# A nanobody on the helix and loop surface of EspC

The surface this nanobody covers is made of two helical stretches and the loop that follows the second, with methionines and phenylalanines among polar neighbours. It belongs to the excreted virulence factor EspC (Type VII ESX diderm) from Micromonospora. All structures and outcomes here are computed, and none comes from a binding assay.

Target sequence: MPPLSLQPLPRPGCREALAVIDRYVRSAGSTELSQQAAAMEAYQGMMRASSAAEGAVKTVTVDLSRDFQNMGFILSGMVFGDYAEAQAKTSRDAQTLRDVCASHDN

Starting nanobody: QVQLVESGGGLVQAGGSLRLSCAASGSVSSIAVMGWYRQAPGKERELVAAIIIESGKLYYADSVKGRFTISRDNAKNTVYLQMNSLKPEDTAVYYCAALMSNTFLPYWGQGTQVTVSS

Predicted starting complex, target first:
């Protein structure tokens, strides 16, 4: 009589990565300084999540870490970029993360 | 934690060439971006060219595309700006800068004057 599994185990990296997104949304604020700090923290958190991740979760968490890094580079003024478009890409990749983390390996 | 030393500036006639060098020392393993920025009298500092260290991705201002080339010597932690077909409007103080990966803090060199005469 095997134990009943009511839920599959969380995919590695998903809990941490989703928490990074949630914290970023709550902490970014309206100033460039607060936005840059939030992007830095999100970059670092997403790097940690990606180190634990596998498969599609690893792909999207790596993409998100690069998204947050690029936002920080643009806010620093050290590279060219459209910040609004960088935010939009991050939002799309965040949705991909939610989708990937909500799906189970079939 | 990072020191940047620029060299190669000077006076040159329009149509001429110069090559700038920027040597980085100190905590160089933490550098995420290196680039060249310029400020002409009465104008704001502007990005000229930059390189993302990890990926090698390059950025150029539209005003310098096709004329300027940024490159990097990884062994020496040095970036170069080859400036060809120079114009009087390229006259400025050119600064090397480095952006640190985990703090997003920029470090700046002291700058080198480039003067392009007609």
């Amino acid at each position: 009589m095997p134990p009943l599994s009511l839920q599959p185990l969380p995919r590695p990296g998903c809990r941490e990565a989703l928490a990074v997104i949630d914290r970023y949304v709550r902490s970014a604020g309206s100033t460039e300084l607060s936005q840059q700090a939030a992007a830095m923290e999100a970059y670092q958190g997403m790097m940690r999540a990606s180190s634990a991740a596998e498969g599609a979760v690893k792909t999207v968490t790596v993409d998100l870490s690069r998204d947050f890094q690029n936002m920080g580079f643009i806010l620093s003024g050290m590279v060219f970029g459209d910040y609004a478009e960088a935010q939009a890409k991050t939002s799309r990749d965040a949705q991909t993360l939610r989708d990937v983390c909500a799906s189970h390996d079939n | 934690q990072v020191q940047l030393v620029e060299s190669g500036g000077g006076l040159v006639q329009a149509g001429g060439s110069l090559r700038l060098s920027c040597a980085a020392s100190g905590s160089v393993s933490s550098i995420a971006v290196m680039g060249w920025y310029r400020q002409a009298p009465g104008k704001e500092r502007e990005l000229v060219a930059a390189i993302i260290i990890e990926s090698g991705k390059l950025y150029y201002a539209d005003s310098v595309k096709g004329r300027f080339t940024i490159s990097r010597d990884n062994a020496k932690n040095t970036v170069y700006l080859q400036m060809n077909s120079l114009k009087p409007e390229d006259t400025a103080v050119y600064y090397c800068a480095a952006l640190m990966s985990n703090t997003f803090l920029p470090y700046w060199g002291q700058g080198t004057q480039v003067t392009v005469s007609s």

Numbering runs sequentially along each chain and follows no antibody scheme. At the outset, the binder's CDR3 reaches across the helices, CDR1 and CDR2 meet target Phe73, and CDR2 and the framework cover the target loop at Met78, Val79 and Phe80. Each design makes replacements in the parent, the best binder so far, and is compared with it.

## CDR3 across the helices

Predicted affinity after p.Asn102Phe + p.Phe104Tyr stands far below the parent's. In the parent, the backbone of Asn102 hydrogen-bonds to target Gln44, and Phe104 lies against target Met40, Gln69 and Gly72. The variant has no reliable pose, so either the new ring at 102 or the hydroxyl at 104 could be responsible.

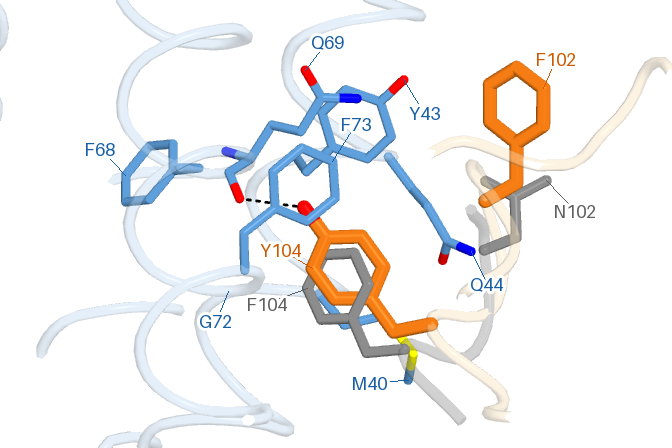
Close-up of p.Asn102Phe + p.Phe104Tyr near target Met40, Gln44 and Gly72, with old side chains gray, new ones orange and target residues blue. The close-ups each come from a single predicted structure, whose polar contacts are dashed; some don't hold up in repeat predictions, and the text doesn't count them.

With p.Asn102Asp + p.Phe104Tyr, the nanobody is likely a poorer binder than the parent. Again the placement is uncertain. The drop is smaller, and only position 102 differs from the previous design, so alongside Tyr104 a small, asparagine-like side chain seems easier to accommodate than a ring.

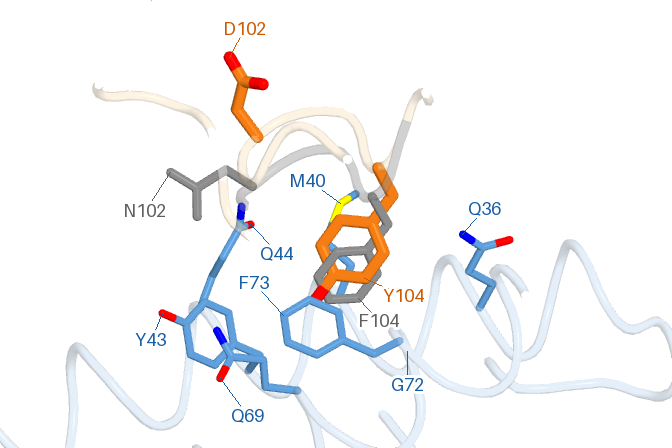
Close-up of p.Asn102Asp + p.Phe104Tyr with target Met40, Gln44, Gln69 and Gly72.

## Around the target loop

The replacement p.Ala97Trp leaves the modelled hold on the target much looser than the parent's. Ala97, at the base of CDR3, only grazes target Met78. No dependable complex emerges with tryptophan, probably because there is too little room for an indole.

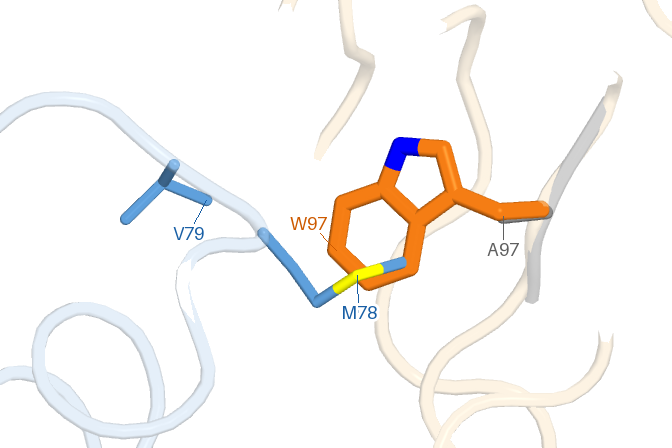
The p.Ala97Trp variant laid onto the parent's pose, beside target Met78 and Val79.

The binder bearing p.Tyr59Lys + p.Ala97Val is predicted to engage the target far less tightly than the parent does, and its position is unresolved. Tyr59 in CDR2 rests on target Val79 and Phe80, greasy partners that would suit a charged lysine poorly. The branched valine may also crowd target Met78.

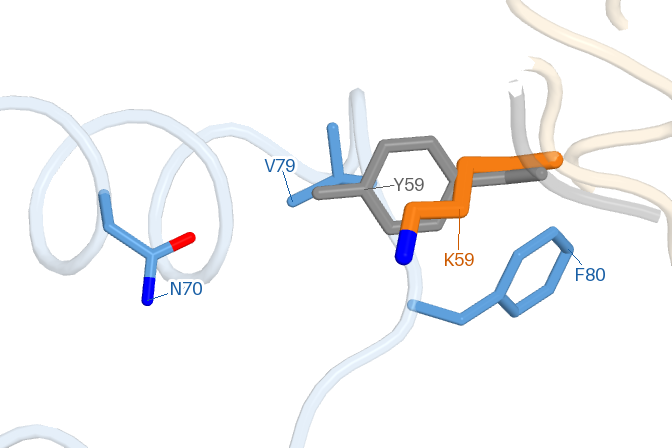
Close-up of p.Tyr59Lys with target Asn70, Val79 and Phe80.

The pair p.Tyr59Phe + p.Thr103Ser outperforms the parent in the prediction and becomes the new parent. Phe59 keeps the ring against target Val79 and Phe80, while Ser103, like the threonine, just brushes target Met40. Elsewhere, binder Val33 and Ala97 settle against target Met78, and binder Tyr37 gains a hydrogen bond to the backbone of target Gly77. The Asn102 backbone bond is lost, as is the contact of binder Trp108 with target Met78. A better seat on the loop may explain the gain, though neither replacement can be credited alone.

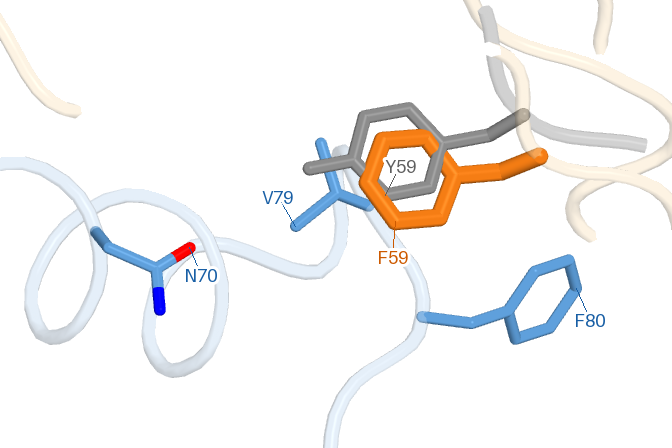
Close-up of p.Tyr59Phe with target Asn70, Val79 and Phe80.

## Beside target Phe73

Introducing p.Val33Ala is expected to make the nanobody bind much worse than the parent. Val33 in CDR1 bridges target Phe73, Met78 and Val79, and the alanine variant finds no convincing pose. Removing two methyl groups probably opens a gap where helix and loop meet.

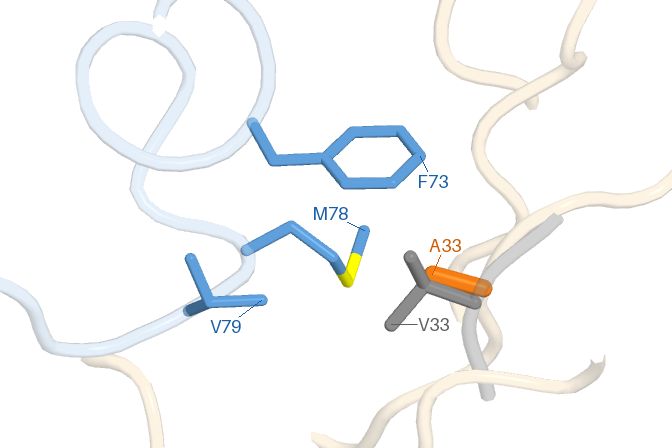
Close-up of p.Val33Ala with target Phe73, Met78 and Val79.

Computed affinity after p.Leu99Tyr + p.Asn102Ile falls far below the parent's. Leu99 fits among target Phe73, Ser76 and Met78, whereas Asn102 now only skims target Met40. A rigid, polar-tipped ring may not fit the leucine's space, but without a trustworthy pose the isoleucine cannot be cleared.

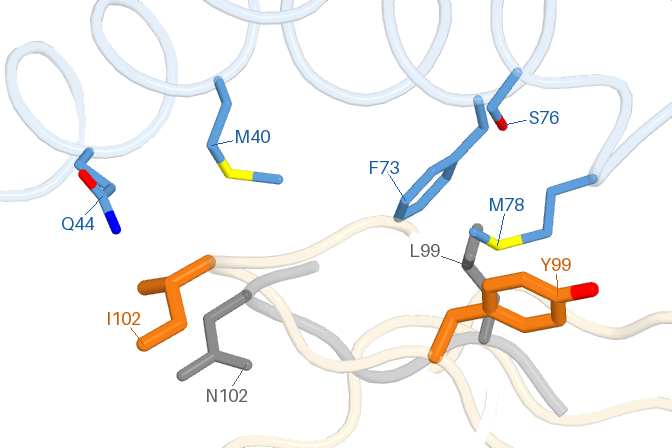
Close-up of p.Leu99Tyr + p.Asn102Ile with target Met40, Phe73, Ser76 and Met78.

## The CDR3 tip and its neighbours

With p.Ser101Thr, the nanobody is likely a far better binder than the parent, and this replacement is carried forward. Serine lightly touches target Tyr43; threonine does the same and also grazes target Met40, while binder Val33 loses its contact with target Val79. These small shifts do not explain so large a gain. Perhaps the branched side chain steadies CDR3 while preserving the hydroxyl.

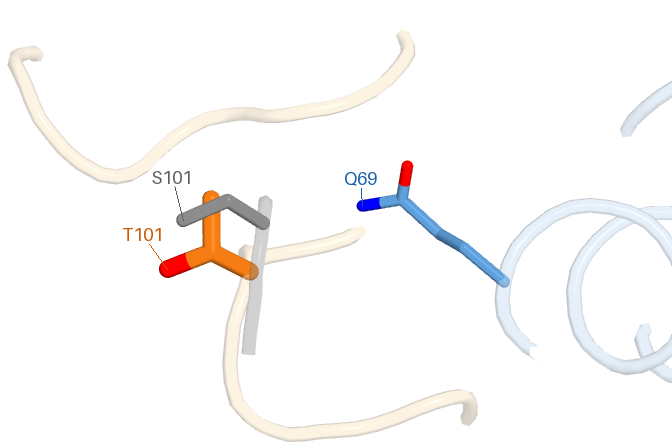
Close-up of p.Ser101Thr with target Gln69.

Together, p.Phe59Pro + p.Phe104Leu leave the predicted hold much looser than the parent's, with no settled pose. Two aromatic contacts go at once: Phe59 on target Val79 and Phe80, and Phe104, which now spans target Ala39, Met40, Gln69, Gly72 and Phe73. Proline could also distort the binder's strand.

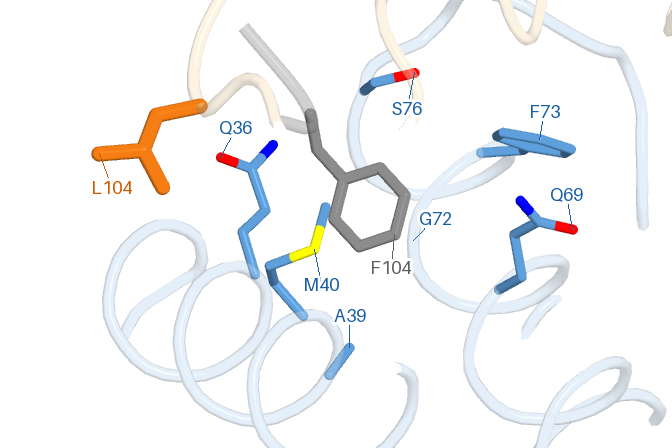
The p.Phe104Leu replacement, with its variant laid onto the parent's pose, near target Met40, Gly72 and Phe73.

The binder bearing p.Phe104Leu alone is modelled as engaging the target far less tightly than the parent does. Leucine keeps target Met40 but moves to Leu33, Gln36 and Ala37, with a backbone hydrogen bond to Gln36. It lets go of target Ala39 and of the second helix. Hydrophobicity alone seems insufficient here: a flat ring can probably lie over target Gly72 and reach both helices as leucine cannot.

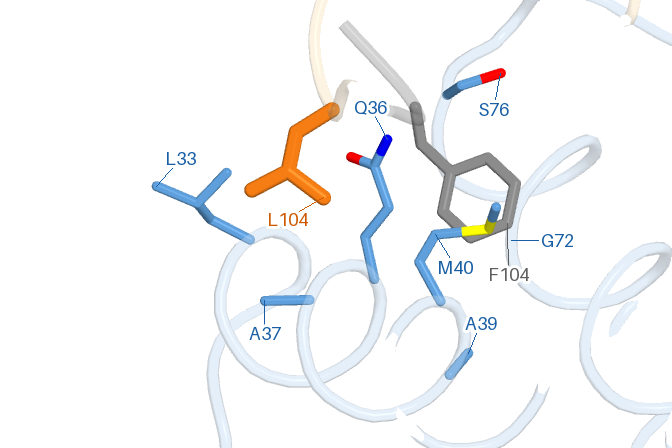
Close-up of p.Phe104Leu with target Leu33, Gln36, Ala37 and Met40.

The combination p.Gly35Leu + p.Phe104Met badly underperforms the parent in the calculation, and no clear arrangement emerges. Flexible methionine may be a poor substitute for the ring between the helices. Binder Gly35 lies just within reach of target Met78, so leucine there could also obstruct the loop.

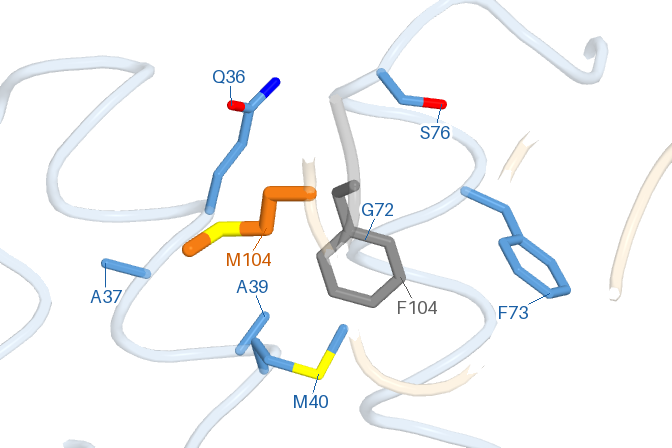
The p.Phe104Met replacement, with its variant laid onto the parent's pose, near target Ala39, Met40, Gly72 and Phe73.

Making p.Val33Pro + p.Gly35Arg is predicted to leave the nanobody binding much worse than the parent. Its placement is again doubtful. Proline removes a backbone NH at the position that meets target Phe73 and Met78, while arginine puts bulk and charge beside that same methionine. Either could be disruptive.

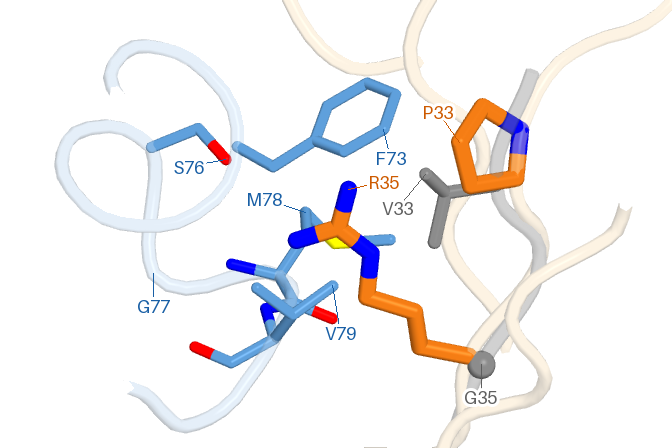
The p.Val33Pro + p.Gly35Arg variant laid onto the parent's pose, beside target Phe73, Met78 and Val79.

Modelled affinity after p.Phe59Tyr + p.Thr101Met stands far below the parent's. Tyr59 still covers target Val79 and Phe80, and Met101 brushes target Met40 and Gln44 instead of Met40 and Tyr43. Binder Asn102 gains a hydrogen bond to target Gln44, but Phe104 loses target Ala39, Gln69 and Gly72. The longer side chain at 101 may shift CDR3 and unseat the ring, although the tyrosine could contribute too.

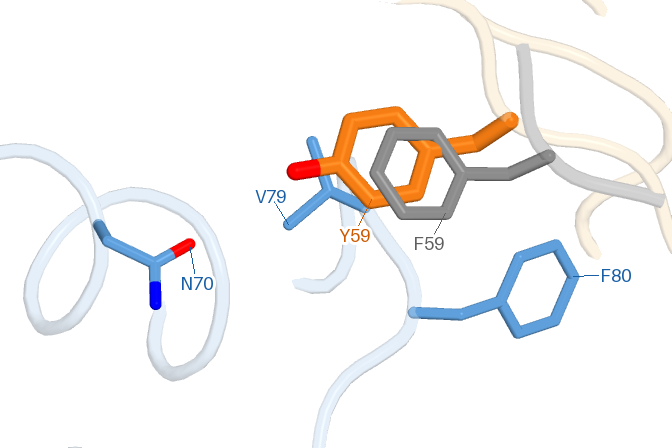
Close-up of p.Phe59Tyr with target Asn70, Val79 and Phe80.

## Between target Phe73 and Met78

With p.Leu99Trp, the nanobody is likely a far poorer binder than the parent. Leucine's fit among target Phe73, Ser76 and Met78 gives way to an undetermined pose. This single replacement suggests that the space cannot take a large ring.

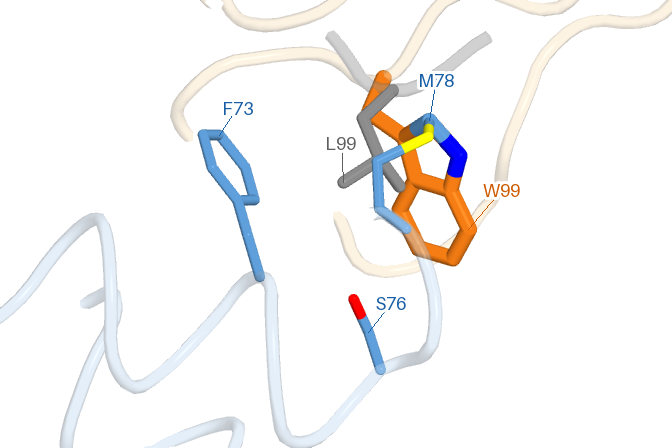
Close-up of p.Leu99Trp with target Phe73, Ser76 and Met78.

The pair p.Leu99Gly + p.Asn102Met leaves the computed hold far looser than the parent's, again without a credible pose. Glycine would empty the same space and make CDR3 more flexible. Methionine replaces an asparagine that only skirts target Met40 and Gln44, and its share of the loss is unknown.

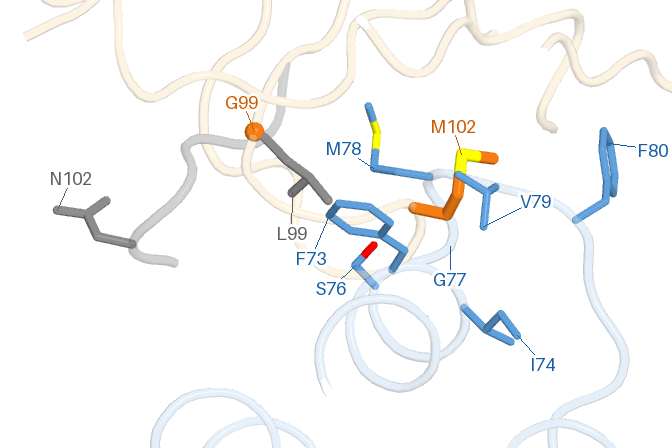
The p.Leu99Gly + p.Asn102Met variant laid onto the parent's pose, near target Phe73, Ser76 and Met78.

## The rim of the interface

The binder bearing p.Glu54Ala + p.Phe59Tyr is expected to engage the target much less tightly than the parent does. Neither glutamate nor alanine at 54 makes a consistent contact, and both rings at 59 meet target Val79 and Phe80, so the contacts do not explain the loss. The added hydroxyl or the missing charge could matter.

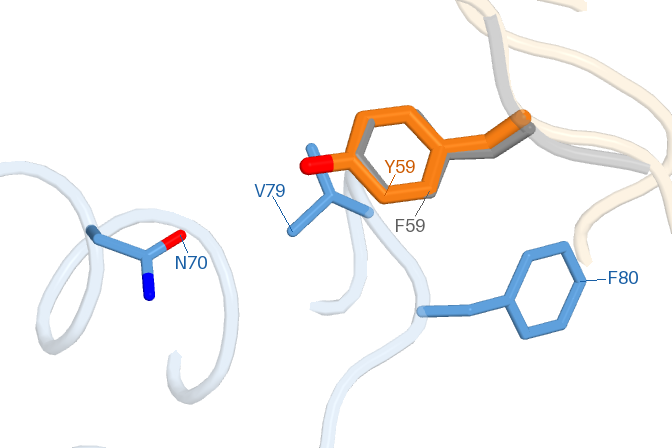
Close-up of p.Phe59Tyr with target Asn70, Val79 and Phe80.

The pair p.Ala32Thr + p.Leu105Thr outperforms the parent in the prediction and is kept. Thr32 rests on target Phe73 as alanine did, and Thr105, like leucine, scarcely reaches target Gln36. The unchanged partners leave the gain unexplained. Threonine might fill out the contact at 32, or suit a polar edge better at 105.

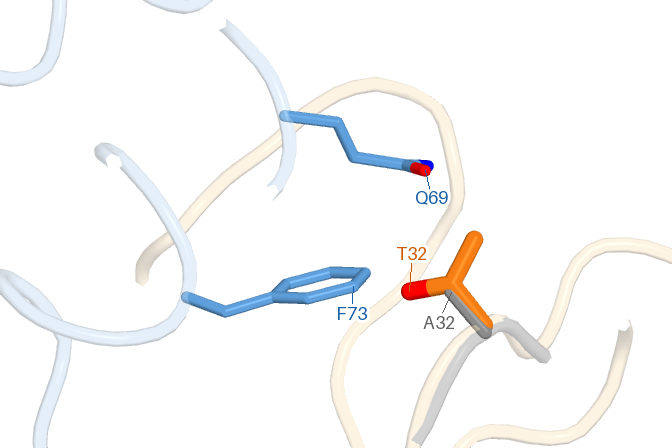
Close-up of p.Ala32Thr with target Gln69 and Phe73.

## The assembled interface

The best design overall carries p.Ala32Thr + p.Tyr59Phe + p.Ser101Thr + p.Thr103Ser + p.Leu105Thr. It is predicted to bind far better than the starting nanobody, and its interface is modelled with confidence.

Final nanobody: QVQLVESGGGLVQAGGSLRLSCAASGSVSSITVMGWYRQAPGKERELVAAIIIESGKLFYADSVKGRFTISRDNAKNTVYLQMNSLKPEDTAVYYCAALMTNSFTPYWGQGTQVTVSS

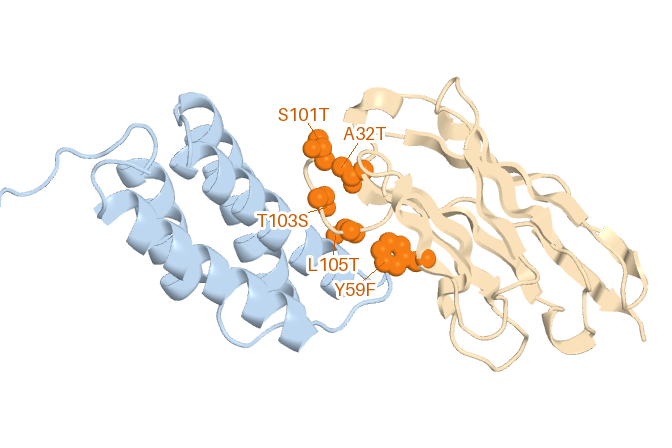
The whole final complex, with the target pale blue, the binder pale orange and the side chains that differ from the start as orange spheres.

The predictions favor close hydrophobic packing around target Phe73 and the Met78 to Phe80 loop. On the binder, that means medium aliphatic side chains at Val33 and Leu99, supported by Thr32, Leu47, Ile52, Ala61 and Pro106, with Gly35 and Ala97 kept small beside target Met78. Phenylalanine is preferred at 104, spanning the helices, and appears preferable at 59 over the loop, although that position is never changed alone.

Polar contacts complete the model: binder Tyr37 hydrogen-bonds to the backbone of target Gly77, and binder Glu54 forms a salt bridge with target Arg66, which may bear on the loss seen with p.Glu54Ala + p.Phe59Tyr. At the CDR3 tip, the predictions favor threonine at 101 despite its light contacts. They argue against shrinking Val33, putting large rings at 97 or 99, or giving up the ring at 104, and, less certainly, against large hydrophobic side chains at 101 and 102.